# Shaping a nanobody against a DUF1272 protein

The target is a DUF1272 domain-containing protein, represented by a short, cysteine-rich sequence that may be one domain of it.

Target sequence: MLELRPNCECCDCDLPPDASHARICSFECTFCAACSEQKLGGLCPNCGGELLARPRRPASKLTDNPASTVRVNTPEGC

Its binding site consists mostly of loops. One runs from Leu43 to Gly48, next to helical Lys39 and Leu40. The site also takes in Phe27, Glu28 and Cys29, the N-terminal Glu3 and Arg5, and a C-terminal stretch that includes Val70, Val72 and Glu76 to Cys78.

Starting nanobody (VHH): QVKLQQSGGGLVQPGGSLRLSCAASESSFSLYNAGWYRQAPGNQRELVATIYSEGGTRYADSVKGRFTISRDNAKNTVYLQMNNLEPGDTAVYYCNLRLMLDKYDYENYWGQGTQVTVSS

Structure prediction before any mutation:
Amino acid sequence: MLELRPNCECCDCDLPPDASHARICSFECTFCAACSEQKLGGLCPNCGGELLARPRRPASKLTDNPASTVRVNTPEGC
Amino acid sequence: QVKLQQSGGGLVQPGGSLRLSCAASESSFSLYNAGWYRQAPGNQRELVATIYSEGGTRYADSVKGRFTISRDNAKNTVYLQMNNLEPGDTAVYYCNLRLMLDKYDYENYWGQGTQVTVSS
């Protein structure tokens, strides 16, 4: 299941499950749109693949399919 | 287990050039993303340049237009060509290899470090 991770790995800003500005790679590494555009050039620093808009999980599905609570913050790789 | 051997570096005057090399002991080198980081005394380590296994590159703003990262997969080597060096480029430079294996799971290897000193 797609993990809705709670934060940007670069700047640590919160990215709640309904955020419109979350970006992910195919391994689901998660960044905010600002960091993706301004620091990363639209490429994941971990896998090198594209960063695309994260789909938002419908609110009615979150109770049984909650967002991830695992925070990853590695600003030195950005 | 991957071992990284760095070479190059040294003392250069402002405006000069240096080329850093980093050779890997890994036959699957072409699968890795490679990068150069630097750390000046009293500062955090910062990204200088990355070259992805798919060929894309990324540079820190402070080095764009002056530094060029490249790789030779046949020699398992990544390079950093540094032109028009400034005193602010003085740091220990580290090469890095990174391979994404799965979610939250990647290999991450660092070279031993190479001193670059830019002073008049």

Residues are numbered sequentially along each chain, not by an antibody scheme. All structures and outcomes here are computed predictions, with no binding measurements behind them. Each step makes substitutions in the baseline, the best binder up to that point.

## Step 1: Tyr52→Leu and Arg98→Leu

What happens when leucine replaces a CDR2 aromatic residue and a CDR3 charge?

Result: Predicted affinity is lower with Tyr52→Leu and Arg98→Leu, so the starting design remains the baseline. Binder Tyr52 lies against target Leu43 and Gly48, whereas leucine reaches only Gly48. Binder Arg98 hydrogen-bonds to target Asn46, which a leucine side chain cannot do. Binder Tyr104 also loses target Val70 and Val72. Either substitution could be responsible.

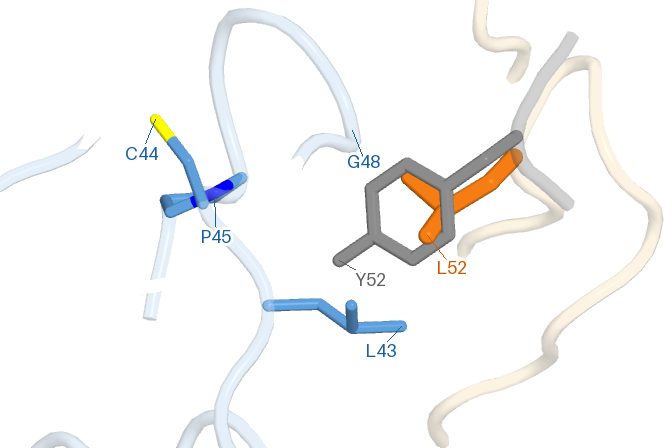
Tyr52→Leu near target Leu43 and Gly48, with the old side chain gray, the new one orange and target residues blue. Only one of the repeated predictions is pictured each time, with dashes for its possible hydrogen bonds; the discussion ignores those that don't recur across predictions.

## Step 2: Lys103→Glu

How does reversing a charge in CDR3 affect the design?

Result: Lys103→Glu is strongly disfavored by the calculation and is dropped. Binder Lys103 forms salt bridges with target Glu3 and Glu28. With glutamate there, no reliable binding arrangement emerges, probably because attraction to this acidic patch turns into repulsion.

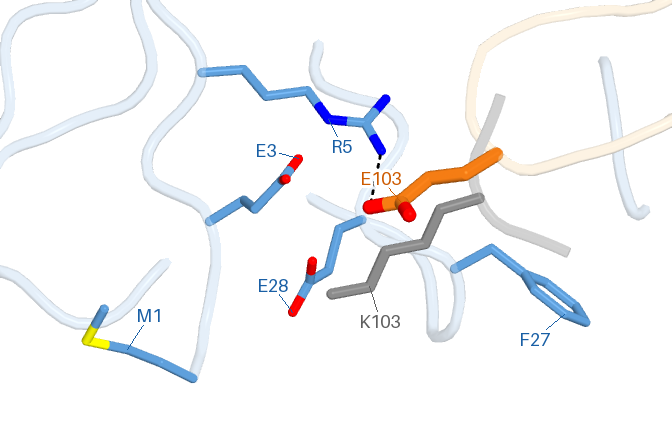
Lys103→Glu beside target Glu3, Arg5 and Glu28.

## Step 3: Met100→Pro and Asp102→Ser

What do proline and serine do in CDR3?

Result: Met100→Pro with Asp102→Ser comes out far behind in the prediction, and neither is kept. Binder Met100 nestles among target Phe27, Cys29, Asn46 and Cys47, while binder Asp102 only grazes Phe27. The variant cannot be placed with confidence. Losing methionine's contacts or constraining the loop could explain this, though serine's share is unknown.

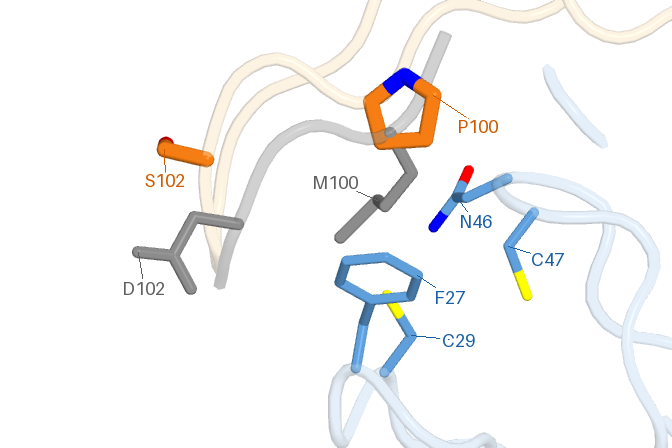
Met100→Pro and Asp102→Ser with target Phe27, Cys29, Asn46 and Cys47.

## Step 4: Arg58→Asp

What follows when a long, basic CDR2 side chain becomes short and acidic?

Result: Predicted affinity decreases sharply with Arg58→Asp, leaving the baseline unchanged. Binder Arg58 hydrogen-bonds to the backbone of target Lys39 and rests against Leu40. Aspartate lacks both the reach and the hydrogen-bond donors, which may be why the modelled complex becomes uncertain.

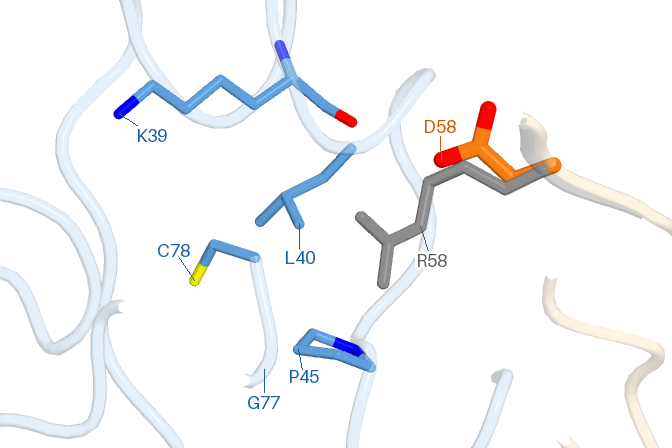
Arg58→Asp laid onto the earlier design's pose, near target Lys39, Leu40 and Gly77.

## Step 5: Arg98→Lys and Asp102→Glu

Do substitutions that preserve charge make a difference?

Result: Predicted affinity is higher with Arg98→Lys and Asp102→Glu, and both enter the baseline. Binder Lys98 touches and hydrogen-bonds to target Asn46, as arginine does. Binder Glu102, like aspartate, only brushes target Phe27. These contacts do not explain the gain, and neither substitution can be credited alone.

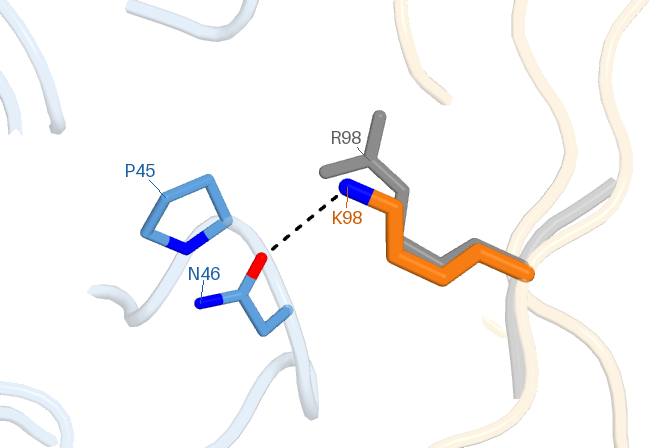
Arg98→Lys beside target Pro45 and Asn46.

## Step 6: Met100→Ser and Lys103→Arg

How does CDR3 respond to a small polar residue and a different basic one?

Result: The predicted effect of Met100→Ser with Lys103→Arg is strongly negative, and the pair is discarded. No dependable complex is modelled. Arginine retains the charge that suits target Glu3 and Glu28, so suspicion falls on serine, which seems too small to fill methionine's place by target Phe27 and Cys29. Arginine's different shape could also contribute.

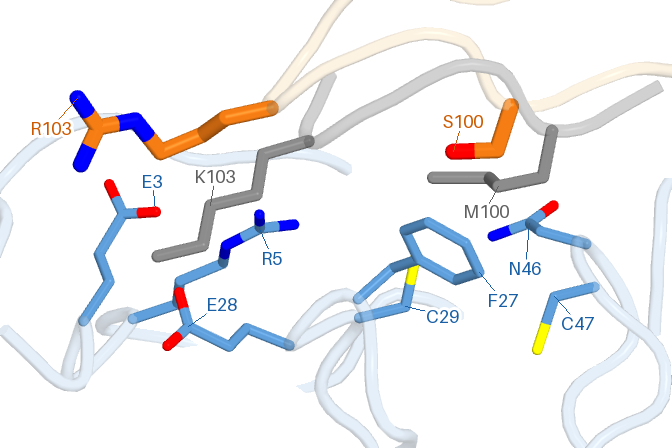
Met100→Ser and Lys103→Arg with target Glu3, Phe27, Glu28 and Cys29.

## Step 7: Met100→Arg

What if binder position 100 stays long but takes a charge?

Result: Met100→Arg gives far lower predicted affinity, so methionine stays. The nanobody has no trustworthy placement on the target. Length alone appears insufficient: the largely nonpolar patch of target Phe27, Cys29 and Cys47 probably offers little compensation for stripping water from a charged group.

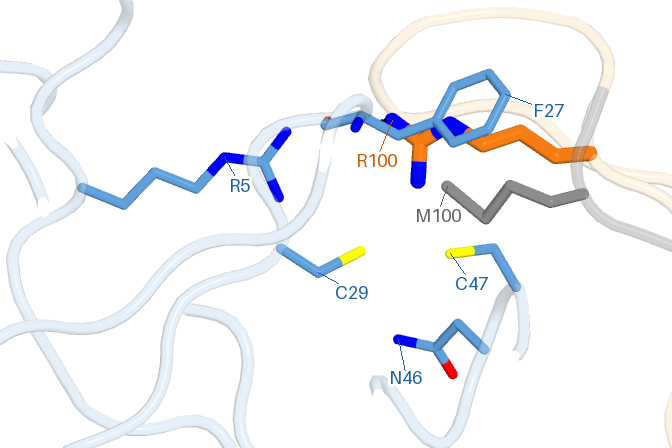
Met100→Arg near target Phe27, Cys29 and Cys47.

## Step 8: Tyr52→Asn

What is the effect of trading the CDR2 ring for a small amide?

Result: Tyr52→Asn comes out about level in the prediction, and the baseline keeps tyrosine. Asparagine gives up target Leu43 and Pro45 but stays against Gly48 and hydrogen-bonds to its backbone. Elsewhere, binder Tyr37 gains a hydrogen bond to target Gly77 as binder Arg58 loses its own. The gains and losses may roughly cancel.

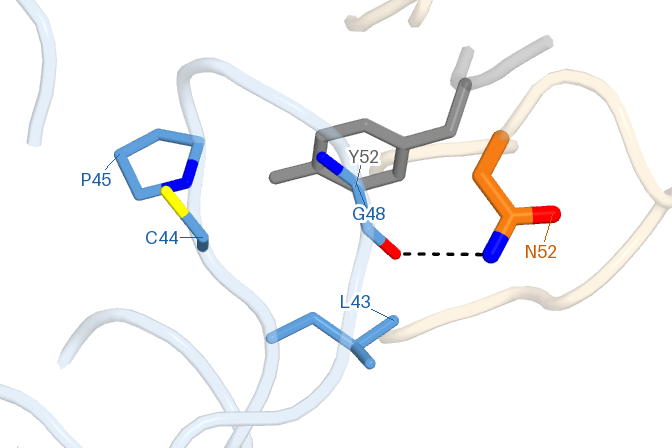
Tyr52→Asn beside target Leu43, Pro45 and Gly48.

## Step 9: Asn33→Ile

How does a hydrophobic residue fare in place of a polar one in CDR1?

Result: Asn33→Ile is favored by the calculation and is carried forward. Binder Asn33 hydrogen-bonds to the backbone of target Asn46, whereas isoleucine fits against Asn46 and Cys47. Covering this loop with a branched, nonpolar side chain may be worth more than a hydrogen bond that water can also supply.

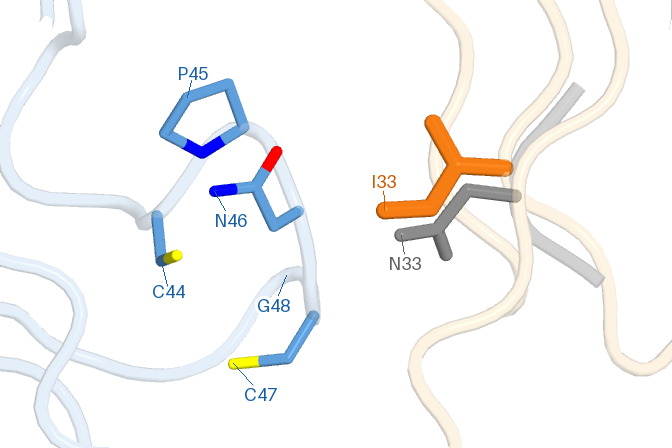
Asn33→Ile along the target loop from Cys44 to Gly48.

## Step 10: Tyr52→Leu and Arg58→Met

What happens when CDR2 becomes less polar?

Result: Predicted affinity decreases with Tyr52→Leu and Arg58→Met, and the baseline stands. Binder Leu52 keeps target Gly48 but loses Leu43. Binder Met58 meets target Leu43, Gly49 and Glu50, without arginine's hydrogen bonds to the Lys39 and Gly77 backbones. The nanobody shifts, gaining framework contacts while its Lys98 loses the hydrogen bond to target Asn46. Arginine may help set the orientation, though this pair does not isolate it.

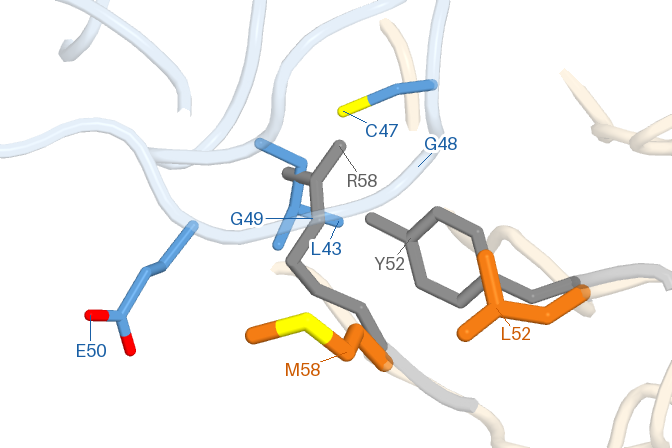
Tyr52→Leu and Arg58→Met near target Leu43, Gly48 and Glu50, with the old binder laid onto the new pose.

## Step 11: Lys98→Arg and Glu102→Ser

What comes of restoring arginine in CDR3 while removing a nearby acid?

Result: Lys98→Arg with Glu102→Ser comes out far behind in the prediction and is not kept. Binder Arg98 still hydrogen-bonds to target Asn46 but now leans against Gly77. Binder Ile33 loses target Asn46, and binder Arg58 loses its bond to target Gly77. Serine, like glutamate, hardly meets target Phe27. These modest changes do not fully explain so large a drop.

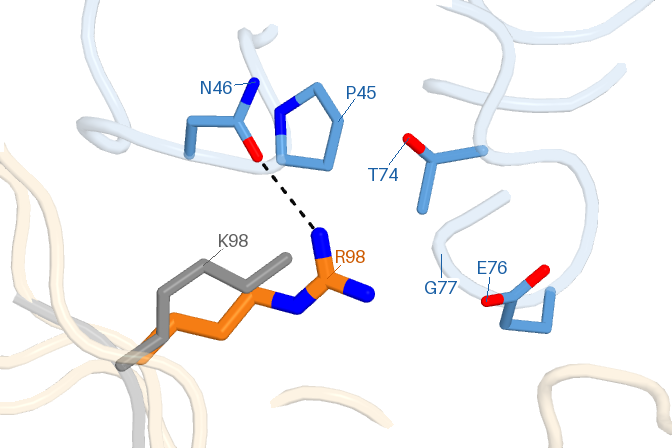
Lys98→Arg with target Asn46, Glu76 and Gly77.

## Step 12: Ile33→Pro and Lys98→Arg

How does the same arginine combine with proline in CDR1?

Result: The calculation strongly disfavors Ile33→Pro with Lys98→Arg, so both are dropped. In the baseline, binder Ile33 and Lys98 converge on target Asn46, but the variant's position is uncertain. Proline lacks a backbone NH and might distort CDR1. Arginine, also present in step 11, may share the blame.

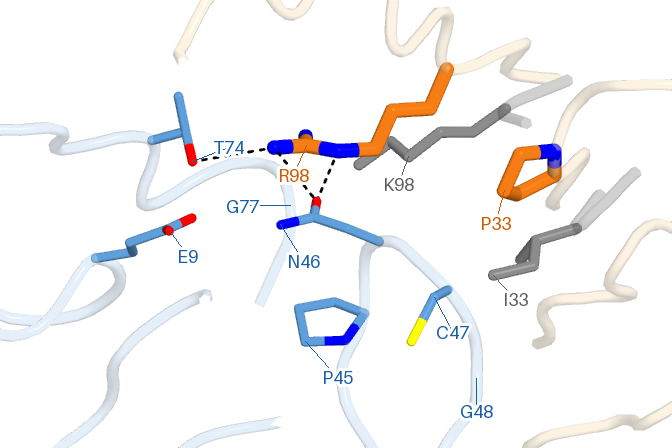
Ile33→Pro and Lys98→Arg around target Pro45, Asn46 and Cys47.

## Step 13: Tyr52→Asn and Gly56→Pro

What does asparagine do in CDR2 when a flexible glycine also becomes proline?

Result: Predicted affinity increases with Tyr52→Asn and Gly56→Pro, making this the new baseline. Binder Asn52 only skims target Leu43 and Gly48, but binder Pro56 settles against Leu43, where glycine makes no lasting contact. Since Tyr52→Asn alone is neutral on an earlier baseline, proline plausibly contributes, by adding nonpolar contact or stiffening the loop. It is not tested alone.

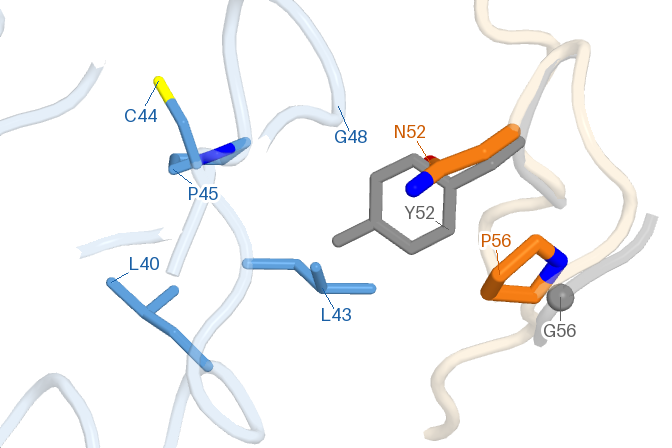
Tyr52→Asn and Gly56→Pro beside target Leu40, Leu43 and Gly48.

## Step 14: Arg58→Asn

How does a neutral amide compare with arginine in CDR2?

Result: Predicted affinity is much lower with Arg58→Asn, and arginine is retained. In this baseline, binder Arg58 lies along target Leu40 and hydrogen-bonds to the backbones of Gly77 and Cys78. Asparagine bonds to the Leu40 backbone instead. Despite some new contacts elsewhere, the binder loses its Arg45 salt bridge to target Glu76, its Pro56 contact and its Lys98 hydrogen bond. Arginine's reach seems to support the wider interface.

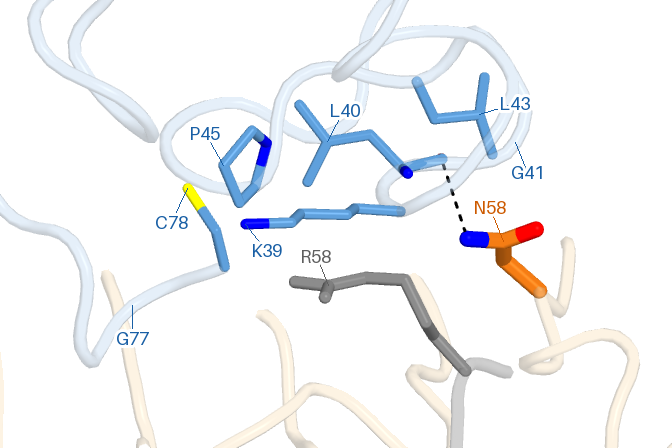
Arg58→Asn with target Leu40, Gly77 and Cys78.

## Step 15: Asn52→Trp and Leu101→Gln

What do a large ring in CDR2 and an amide in CDR3 change?

Result: Asn52→Trp with Leu101→Gln has a strongly negative predicted effect and is set aside. Binder Trp52 covers target Leu43 and Gly48 and hydrogen-bonds to the latter's backbone, while binder position 101 stays at the fringe of target Phe27. However, binder Arg45 and Arg58 lose their polar links to target Glu76, Gly77 and Cys78. Added local contact may come at the expense of the target's C-terminal end, though glutamine's role is unresolved.

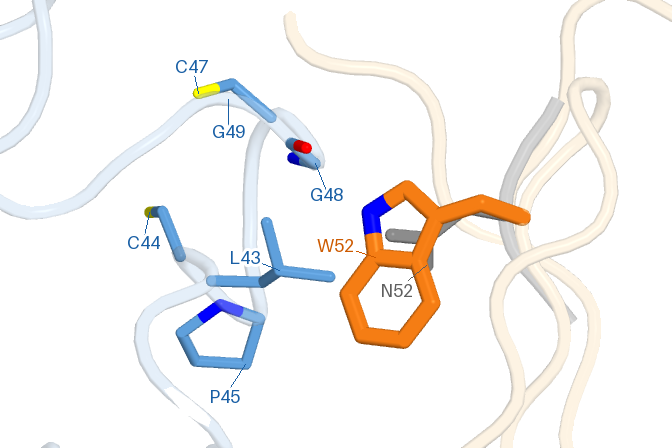
Asn52→Trp near target Leu43, Pro45 and Gly48.

## Step 16: Met100→Phe and Leu101→Ile

Does shape matter when CDR3 side chains stay hydrophobic?

Result: Predicted affinity decreases greatly with Met100→Phe and Leu101→Ile, and neither is adopted. Binder Phe100 keeps target Phe27 and Cys47 but loses Cys29 and Asn46, and binder Ile101 makes no consistent contact. Binder Lys103 and Tyr104 also fit less closely against target Glu28 and Glu3, respectively. A rigid ring may follow this surface less well than flexible methionine, although isoleucine could also alter the loop.

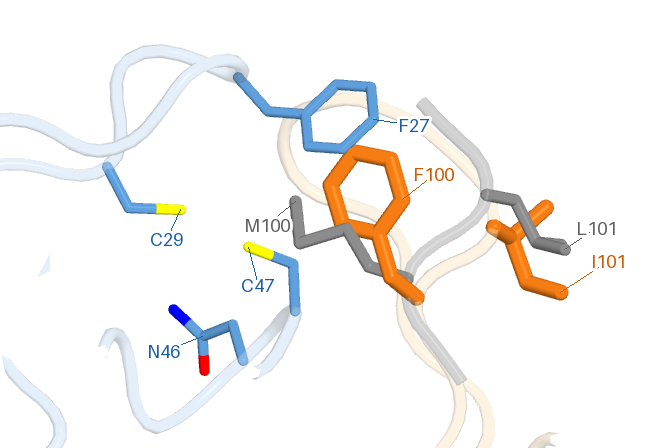
Met100→Phe and Leu101→Ile with target Phe27, Cys29, Asn46 and Cys47.

## Step 17: Asn52→Lys and Tyr104→Pro

What follows from lysine in CDR2 and proline in CDR3?

Result: Asn52→Lys with Tyr104→Pro is heavily disfavored by the calculation, and the baseline holds. No convincing binding mode appears. Binder Tyr104 hydrogen-bonds to target Glu3 and Arg5 and lies against Val70 and Val72, whereas binder Asn52 makes little contact. Losing tyrosine is the likelier cause, but the added charge cannot be excluded.

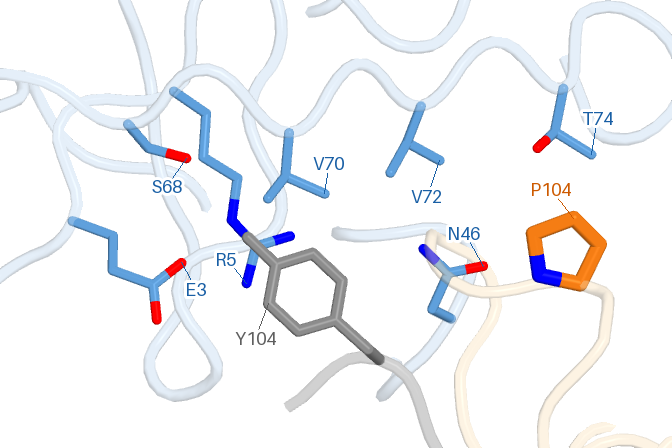
Tyr104→Pro laid onto the earlier design's pose, near target Glu3, Arg5, Val70 and Val72.

## Step 18: Arg58→Lys and Tyr104→Leu

What if binder position 58 stays basic and position 104 stays hydrophobic, with different side chains?

Result: Arg58→Lys with Tyr104→Leu comes out far behind in the prediction and is discarded. Binder Lys58 makes only glancing contacts, without arginine's bonds to target Gly77 and Cys78. Binder Leu104 touches target Arg5 and Val70 but loses Glu3, Val72 and tyrosine's hydrogen bonds. Specific hydrogen-bonding groups appear to matter at one or both positions.

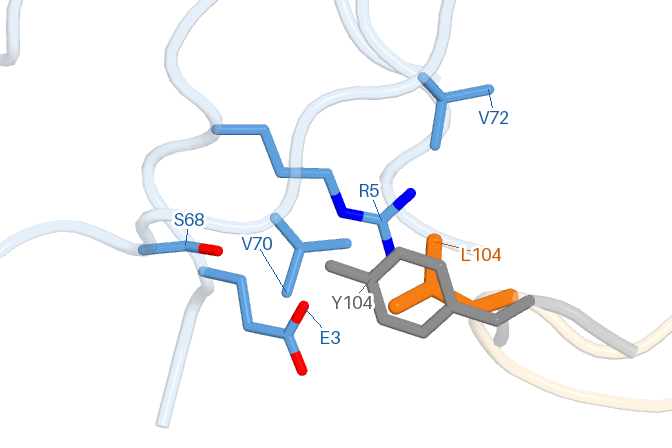
Tyr104→Leu beside target Glu3, Arg5, Val70 and Val72.

## The final design

The best design is the baseline from step 13, carrying Asn33→Ile, Tyr52→Asn, Gly56→Pro, Arg98→Lys and Asp102→Glu. Its predicted affinity is far higher than the starting design's, and its interface is modelled with confidence.

Final sequence: QVKLQQSGGGLVQPGGSLRLSCAASESSFSLYIAGWYRQAPGNQRELVATINSEGPTRYADSVKGRFTISRDNAKNTVYLQMNNLEPGDTAVYYCNLKLMLEKYDYENYWGQGTQVTVSS

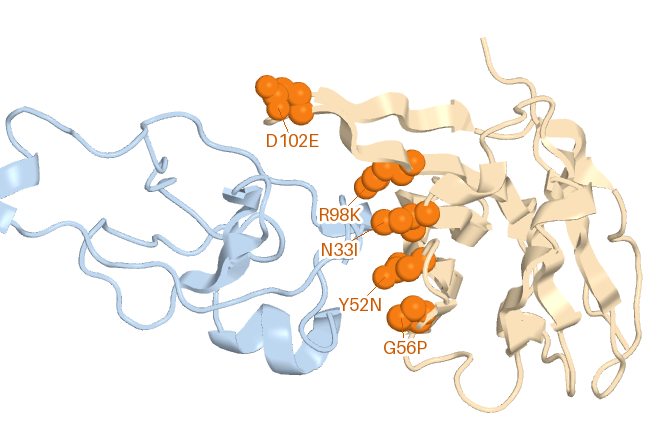
The whole final complex, with the target pale blue, the binder pale orange and side chains that differ from the start as orange spheres.

## What this target wants from a binder

In CDR3, the predictions favor flexible, nonpolar Met100 against target Phe27, Cys29 and Cys47, and positive Lys103 facing target Glu3 and Glu28. They also favor an aromatic hydrogen-bonding residue, binder Tyr104, beside target Glu3 and Arg5, although that evidence comes from paired substitutions.

Along the target's Leu43 to Gly48 loop, the favored binder offers nonpolar Ile33 and Pro56, with Lys98 donating a hydrogen bond to target Asn46. Binder Lys98 is favored together with Glu102, and Pro56 together with Asn52, a position that needs no ring. Binder Arg58 spans target Leu40 and the C-terminal backbone, while the binder's framework Arg45 pairs with target Glu76.

The predictions argue against an acid at binder position 103, a charge at 100 or a short side chain at 58. Every variant that replaces binder Arg58, Met100, Lys103 or Tyr104 comes out behind, even when the substitution looks conservative.